A binder for the UmuC domain of DNA polymerase IV from Treponema denticola faces a mixed chemical problem: the site scatters hydrophobic side chains among charged groups and exposed backbone. Covering the greasy parts can help, but burying polar groups without partners costs energy.

Target sequence: FFHVDIDAFFASVEQLDNPEYMGKPVIVGGQSERGVVSTCSYEARKFGVHSAMPILQARKLCPSGIFLRGRMDRYHEKSKEVMSIFKDFTPEIKQISVDEAFLNMTGMEKIFGTPKNSALLLKKTIKEETGLTVSVGCAQNKYIAKIASGRSKPDGLFIVKAGEEIDFMKSLPLKDVWGVG

Starting minibinder, 93 residues: MSEEERILKVVDGIMETLEEMLGRKLTQKQRDKIVRLFKKFMKKNGISLDELLDPDNDLFEKMYLKIIKKVLGINANNGEEVHGFVMLYFLEQ

Co-folded model of the target and the binder:
């Protein structure tokens, strides 16, 4: 399985559509100062801004940041572009959010070669056709693939080989274990 | 401004963000539940609104994820992924 996750999705779309925002702290959130941060660029994270933070607090942490209203129809449009590219790699796609999907790559080695080669081709194809970057986690287990992609962000690739699952899980901070409440 | 008025403004912001992601209004039942859950989280944990809004902790994120889970049935692991789940989930309903 591959888990594919679009890097800082809403903020990346805003930077793509508005090149003057590239390399700058971009915070996408609500219609008002009372809202909650929806996504922020990696530049904004250096100031301590993160998703699910009140916009008022994000403004205090990053007063020089670019605060934008969300353009949900545009994000759906870009999501559909990325998801349509996945169909070129496998017939078995499970989209789990607007910016994340599981791809069953079993048996695709005959077409794309190693998991590393197919993941690099996928990342390159998405970048070339959409302008967005993704992080990819590769594992036999979906749960492990999702953790792997999360640790590889941004614009990353992390492969957990068969037989390495326990050692990978032992290497994780507790907060990174998906599904731990 | 009273503590109650401050609380309701923060809750209004939460509801506004969720409605933006959903592309539709929350029901009154959902709105009432969000208000109750917000106040319950503060009381149960013995925290003030200022402590909840302090960026040096993760209390707001924890509260936010819990509210979304209980009101919308969406189980997200962290604040990074939650809005992507909310946005997709309601398009499929």
């Amino acid at each position: 399985f591959f888990h594919v996750d679009i890097d800082a999705f809403f903020a990346s779309v805003e930077q793509l559509d508005n090149p003057e925002y590239m390399g700058k702290p971009v915070i996408v959130g609500g219609q008002s100062e009372r809202g909650v941060v929806s996504t922020c660029s990696y530049e904004a994270r250096k100031f301590g801004v993160h998703s699910a933070m009140p916009i008022l607090q994000a403004r205090k942490l990053c007063p020089s940041g670019i605060f934008l209203r969300g353009r949900m129809d545009r994000y759906h449009e870009k999501s559909k572009e990325v998801m349509s590219i996945f169909k070129d790699f496998t017939p078995e796609i499970k989209q789990i959010s607007v910016d994340e999907a599981f791809l069953n790559m079993t048996g695709m080695e005959k077409i794309f070669g190693t998991p590393k080669n197919s993941a690099l081709l996928l990342k390159k194809t998405i970048k070339e056709e959409t302008g967005l970057t993704v992080s990819v986690g590769c594992a036999q287990n979906k749960y492990i693939a999702k953790i792997a992609s999360g640790r590889s962000k941004p614009d990353g690739l992390f492969i957990v080989k068969a037989g390495e699952e326990i050692d990978f899980m032992k290497s994780l901070p507790l907060k990174d274990v998906w599904g731990v409440g | 401004m009273s503590e109650e008025e401050r609380i309701l403004k923060v809750v209004d912001g939460i509801m506004e963000t969720l409605e933006e992601m959903l592309g539709r209004k929350l029901t009154q039942k959902q709105r009432d539940k969000i208000v109750r859950l917000f106040k319950k989280f503060m009381k149960k944990n013995g925290i003030s609104l200022d402590e909840l809004l302090d960026p040096d902790n993760d209390l707001f994120e924890k509260m936010y994820l819990k509210i979304i889970k209980k009101v919308l049935g969406i189980n997200a692991n962290n604040g990074e992924e939650v809005h992507g789940f909310v946005m997709l989930y309601f398009l499929e309903q």

Nothing here has been assayed; all structures and binding effects are a model's predictions. Each variant is made from, and compared with, the best design so far, called the reference.

## Variant 1: K9E and M21F

In binder helix 1, Lys9 grazes target Arg34, and Met21 rests against target Phe10 and Met72. If K9E and M21F were made, would binding suffer?

Prediction: No, it would hold steady, and the starting design remains the reference. Glu9 leans on Arg34 and Phe21 adds target Ser38, but two hydrogen bonds disappear elsewhere, perhaps offsetting these gains.

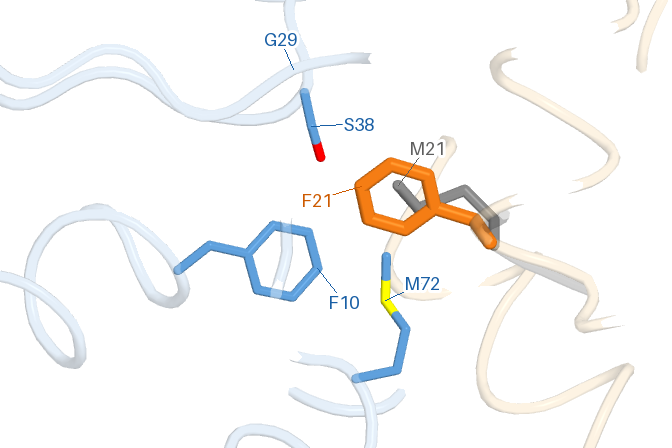
M21F, old side chain gray and new orange, with target Phe10, Ser38 and Met72 in blue. Here and below, any dashes link polar atoms that lie close in one sampled model; some don't hold up in repeat predictions, and the text doesn't count them.

## Variant 2: N77Q and F85Y

Binder loop residue Asn77 hydrogen-bonds to target Trp178; Phe85, in helix 5, covers target Ile96 and Ser97. Do N77Q and F85Y bring about stronger binding?

Prediction: No; binding matches the reference, so neither is kept. Gln77 trades Trp178 for target Gly179, while Tyr85 preserves the ring's contacts.

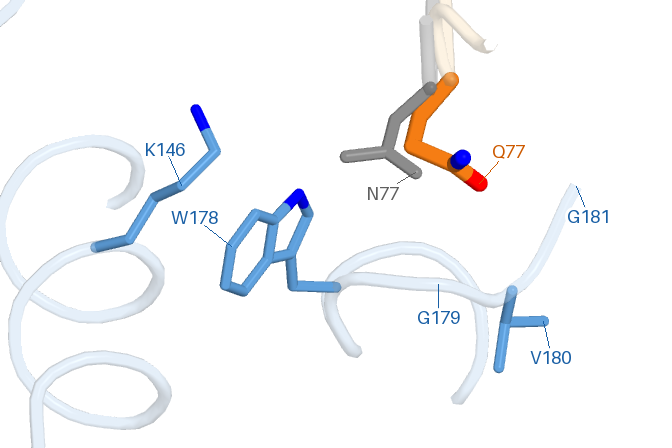
N77Q beside target Trp178 and Gly179.

## Variant 3: F85Y

F85Y alone adds a hydroxyl to the binder ring lying on target Ile96 and Ser97. How does it look for binding?

Prediction: Unremarkable, with binding unchanged. Tyrosine touches the same strand residues, suggesting that the hydroxyl contributes little.

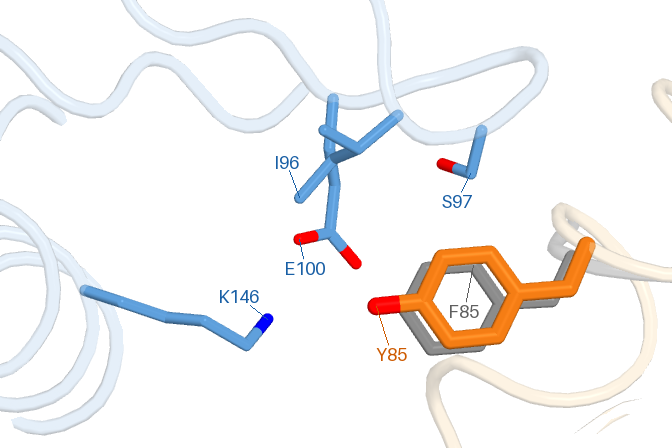
F85Y near target Ile96 and Ser97.

## Variant 4: N77W and G79Q

Binder Asn77 hydrogen-bonds to target Trp178, and Gly79, in helix 5, skims target Ser51 and Ala52. What are N77W and G79Q likely to do to binding?

Prediction: Likely diminish it. Trp77 loses the hydrogen bond but spreads across target Tyr143, Lys146, Ile147, Val177 and Trp178; Gln79 presses on Ser51 and Ala52. The added bulk may fit poorly at either position.

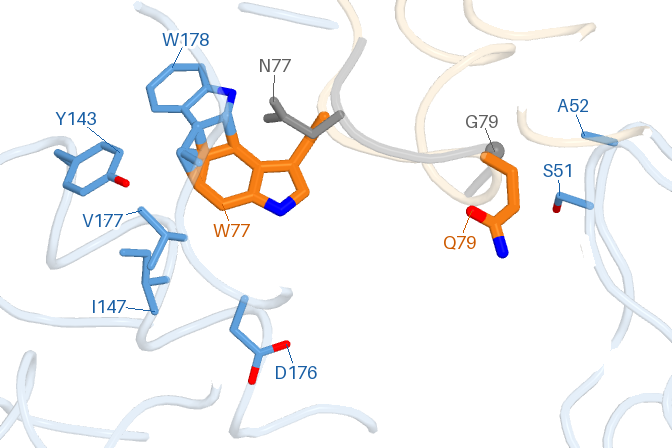
N77W and G79Q with target Ser51, Ala52, Tyr143 and Trp178.

## Variant 5: L53H and P55S

Leu53, in binder helix 3, touches target Pro54 and makes a backbone hydrogen bond to target Gln57; binder loop residue Pro55 meets target Leu61. Would the L53H and P55S variant outcompete the reference?

Prediction: Plausibly not; they look evenly matched. The hydrogen bond goes, but both polar replacements retain their packing and Ser55 adds Gln57, suggesting tolerant positions.

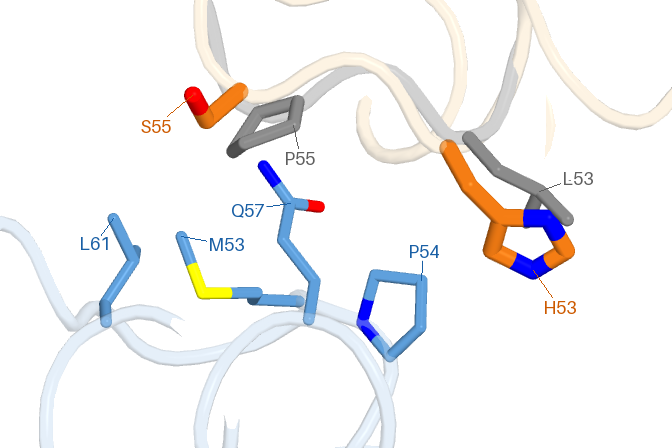
L53H and P55S beside target Pro54, Gln57 and Leu61.

## Variant 6: F60I

Phe60, in binder helix 4, spans target Val36, Ala52 and Pro54. Is F60I likely to make the binder stickier?

Prediction: No, likely less sticky. Isoleucine reaches only Pro54, and binder Tyr64 also loses Val36. This hydrophobic patch probably needs the ring's breadth.

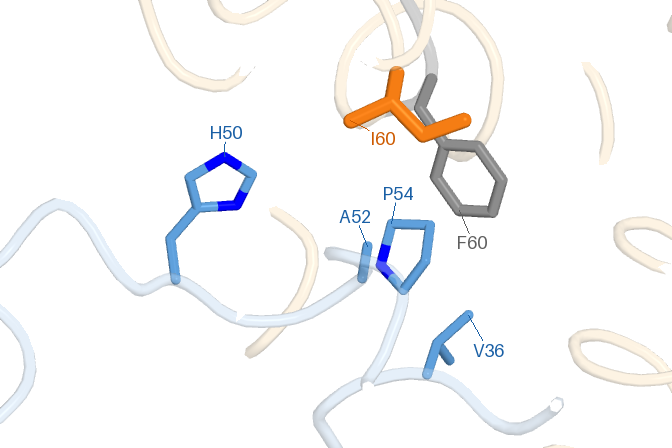
F60I with target Val36, Ala52 and Pro54.

## Variant 7: M87F

Met87, in binder helix 5, nestles among target Phe10, Met72, Tyr75, His76 and Val98. If M87F were made, would binding suffer?

Prediction: No, binding would actually improve, making this the new reference. Phe87 keeps all those neighbors except Tyr75. A rigid ring may suit the largely hydrophobic pocket in this design, though the contacts alone do not explain the gain.

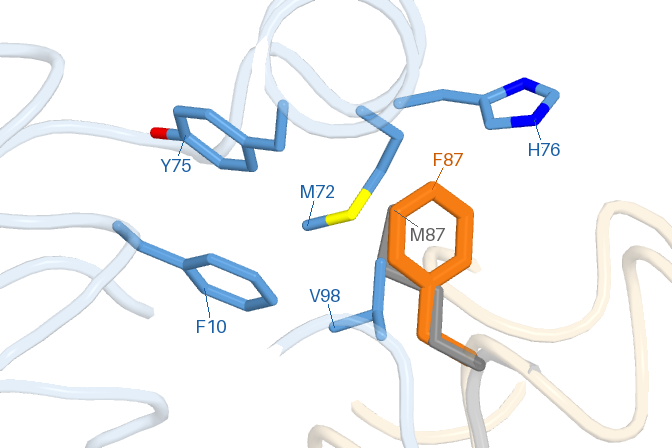
M87F among target Phe10, Met72, His76 and Val98.

## Variant 8: F87V and L91T

Binder Phe87 occupies that pocket, while Leu91, one turn along, touches target His76. Do F87V and L91T bring about stronger binding?

Prediction: No, binding weakens slightly. Both smaller residues keep their partners but may pack less fully. Both also branch near the backbone, which helices tend to disfavor.

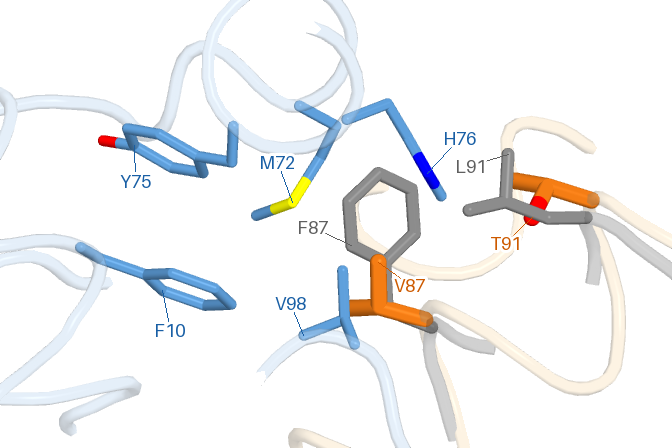
F87V and L91T with target Phe10, Met72 and His76.

## Variant 9: F85Y

With Phe87 in place, binder Phe85 still lies on target Ile96 and Ser97. How does F85Y look for binding now?

Prediction: Unremarkable; binding stays level. Tyr85 keeps both contacts, and its hydroxyl again appears to find no partner.

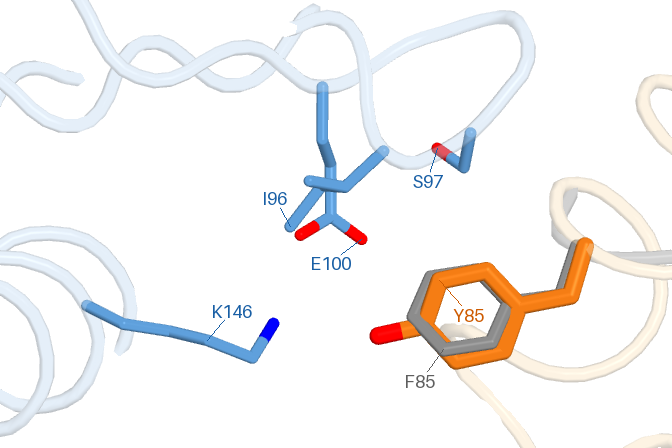
F85Y beside target Ile96, Ser97 and Glu100.

## Variant 10: N77K and L88V

Binder Asn77 hydrogen-bonds to target Trp178; Leu88, in helix 5, lies along target Gln95, Ile96 and Ser97. What are N77K and L88V likely to do to binding?

Prediction: Likely diminish it greatly. Lys77 touches Trp178 without the hydrogen bond, and Val88 gives up Gln95 and Ile96 for target Val98. The new charge, reduced strand coverage, or both could be responsible.

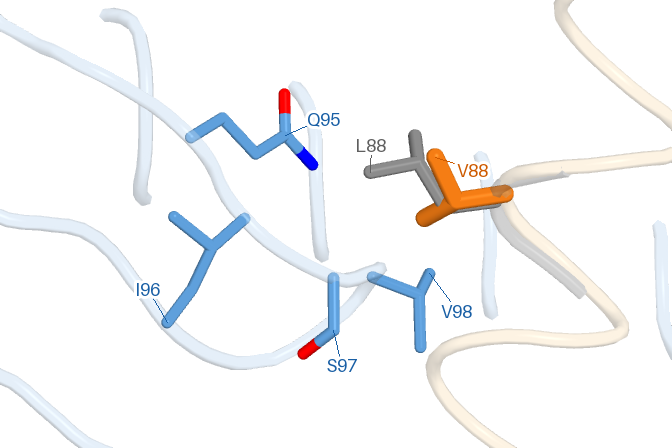
L88V along target Gln95 to Val98.

## Variant 11: G79Y

Binder Gly79 makes only glancing contact with target Ser51 and Ala52. Would the G79Y variant outcompete the reference?

Prediction: No, plausibly it would lose by a wide margin. No reliable bound arrangement emerges, so the new contacts are unknown. There is probably too little room for a ring beside this target loop.

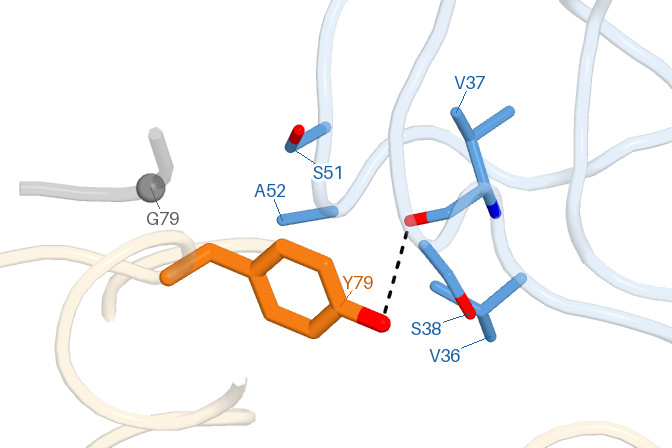
G79Y near target Ser38, Ser51 and Ala52.

## Variant 12: K9E and L88F

Binder Lys9 brushes target Arg34, and Leu88 covers target Gln95, Ile96 and Ser97. Are K9E and L88F likely to make the binder stickier?

Prediction: Yes, likely a little stickier, and both join the reference. Their partners are unchanged. Phenylalanine may cover the strand better, and glutamate may complement the arginine's charge, but neither effect is isolated.

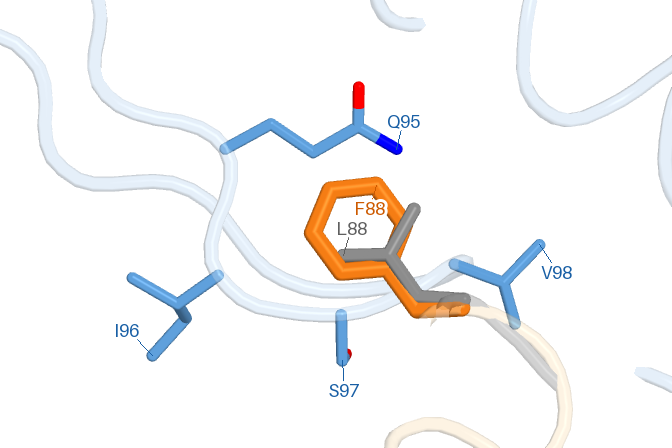
L88F against target Gln95, Ile96 and Ser97.

## Variant 13: E16Q and E81W

Glu16, in binder helix 1, hydrogen-bonds to target Ser32. Glu81, in helix 5, forms a salt bridge with target Lys146 near the like-charged target Glu100. If E16Q and E81W were made, would binding suffer?

Prediction: Yes, it would suffer badly. Gln16 keeps its bond, while Trp81 contacts Glu100 and Lys146 and hydrogen-bonds to target Asp5. Replacing a salt bridge with a bulky ring among charges is a plausible cause, although E16Q may contribute.

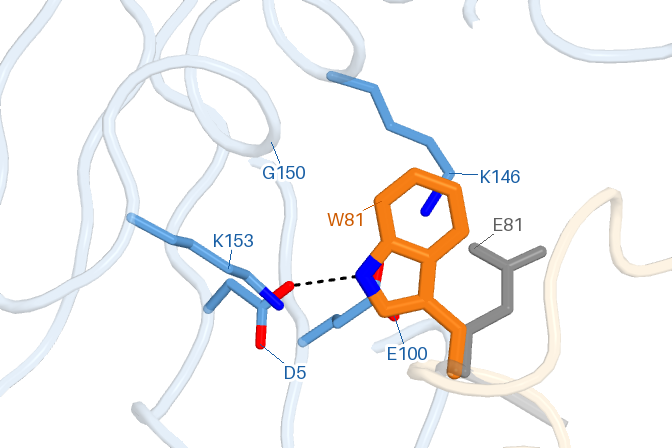
E81W among target Asp5, Glu100 and Lys146.

## Variant 14: P55Y and E80W

Binder Pro55 touches target Leu61; Glu80, in helix 5, forms a salt bridge with target Arg45. Do P55Y and E80W bring about stronger binding?

Prediction: No, binding weakens. Tyr55 adds target Gln57, and Trp80 meets target Cys40, Arg45, His50 and Ser51. The extra packing may not repay the lost charge pair, though either mutation could be at fault.

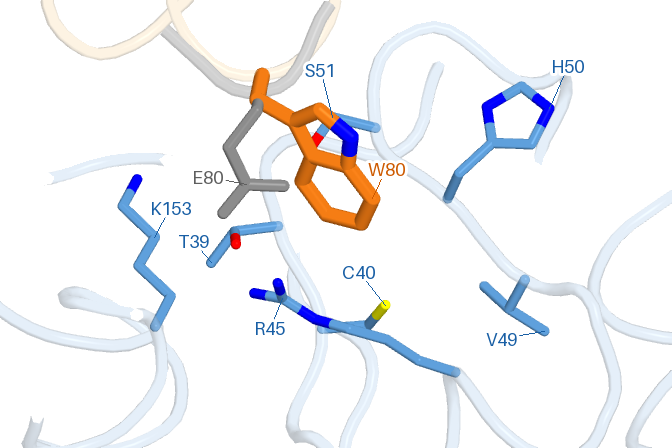
E80W with target Cys40, Arg45, His50 and Ser51.

## Variant 15: L91S

Binder Leu91 rests on target His76. How does L91S look for binding?

Prediction: Poor; binding deteriorates. Serine scarcely reaches His76, suggesting that a larger nonpolar side chain is needed to cover that ring.

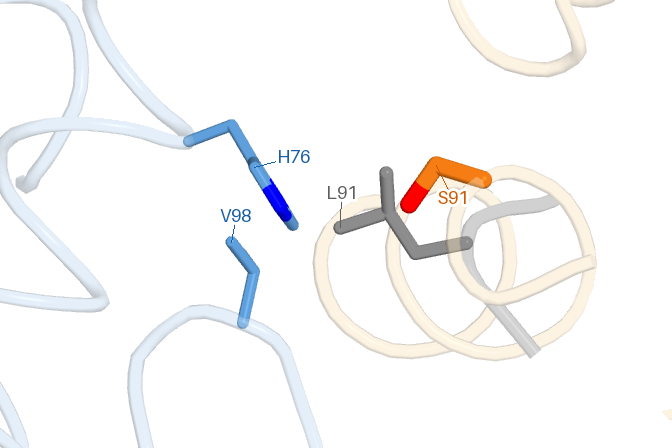
L91S near target His76 and Val98.

## Variant 16: V10W and M21F

In binder helix 1, Val10 has no consistent target contact, while Met21 touches target Phe10 and Met72. What are V10W and M21F likely to do to binding?

Prediction: Likely enhance it, and both are carried forward. Trp10 reaches target Arg34, Pro54 and Leu56, Phe21 adds target Ser38, and binder Glu9 gains a salt bridge with Arg34. The neutral result with M21F in variant 1 hints that tryptophan's new packing matters, but V10W is untested alone.

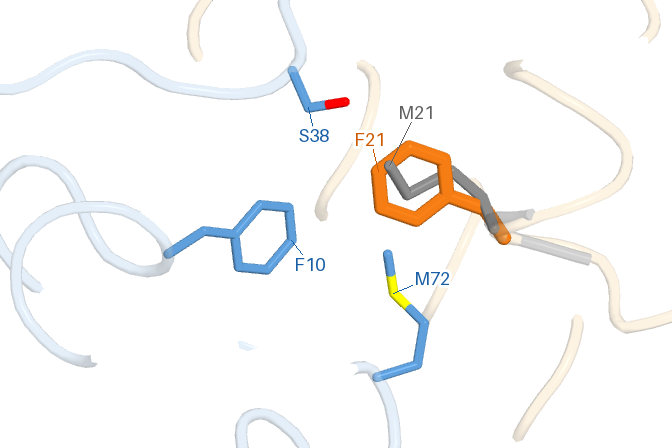
M21F beside target Phe10, Ser38 and Met72.

## Variant 17: F87M

Binder Phe87 now touches target Met72, His76 and Val98. Would the F87M variant, restoring methionine, outcompete the reference?

Prediction: Plausibly not; they look evenly matched, so Phe87 stays. Met87 regains target Phe10 and Tyr75. The ring's earlier advantage may depend on context, since binder Phe21 now supplies another ring nearby.

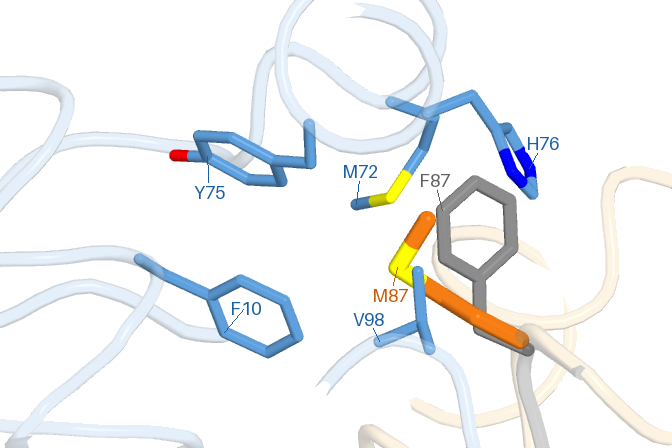
F87M among target Phe10, Met72, Tyr75 and His76.

## Variant 18: N77Q and F85Y

Binder Asn77 now touches target Trp178 without a hydrogen bond, and Phe85 covers target Ile96 and Ser97. Are N77Q and F85Y likely to make this binder stickier?

Prediction: No, likely unchanged. Gln77 hydrogen-bonds to Trp178 and the backbone of target Gly179, but Tyr85 loses Ile96. Gains and losses may cancel.

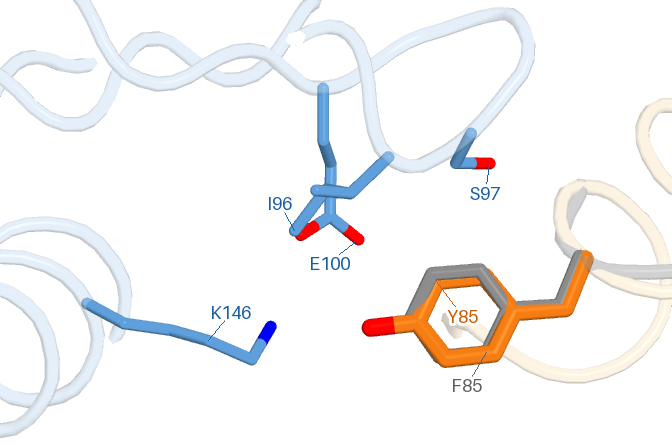
F85Y with target Ile96, Ser97 and Lys146.

## What this target wants

The best design is variant 16, carrying K9E, V10W, M21F, M87F and L88F. It is predicted to bind far better than the start, with a confidently modelled interface.

Final sequence: MSEEERILEWVDGIMETLEEFLGRKLTQKQRDKIVRLFKKFMKKNGISLDELLDPDNDLFEKMYLKIIKKVLGINANNGEEVHGFVFFYFLEQ

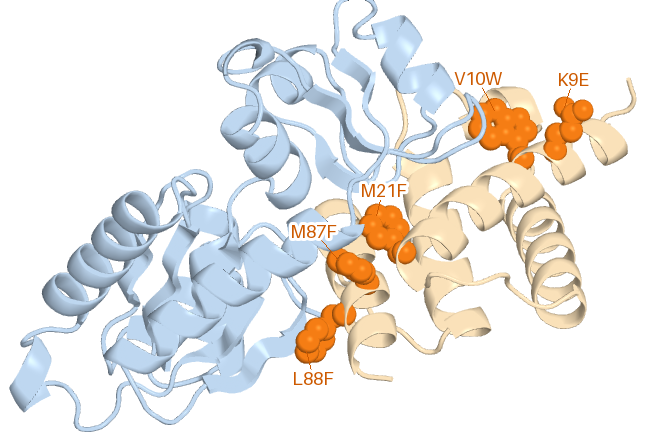
The final complex, target pale blue and binder pale orange, with mutated side chains as orange spheres.

The predictions favor large hydrophobic side chains on the target's nonpolar patches. These are binder Phe60 over target Val36 and Pro54, phenylalanine or methionine at binder positions 21 and 87 around target Met72, and binder Leu91 on target His76. Paired mutations also support binder Trp10 and Glu9 beside target Arg34, and binder Phe88 along the target strand, where position 85 accepts phenylalanine or tyrosine.

They also favor keeping binder Glu80 and Glu81 opposite target Arg45 and Lys146, again on paired evidence, and glycine at binder position 79. The changes to avoid are bulk at 79, tryptophan in place of those salt bridges, and smaller side chains at 60, 91 and possibly 88.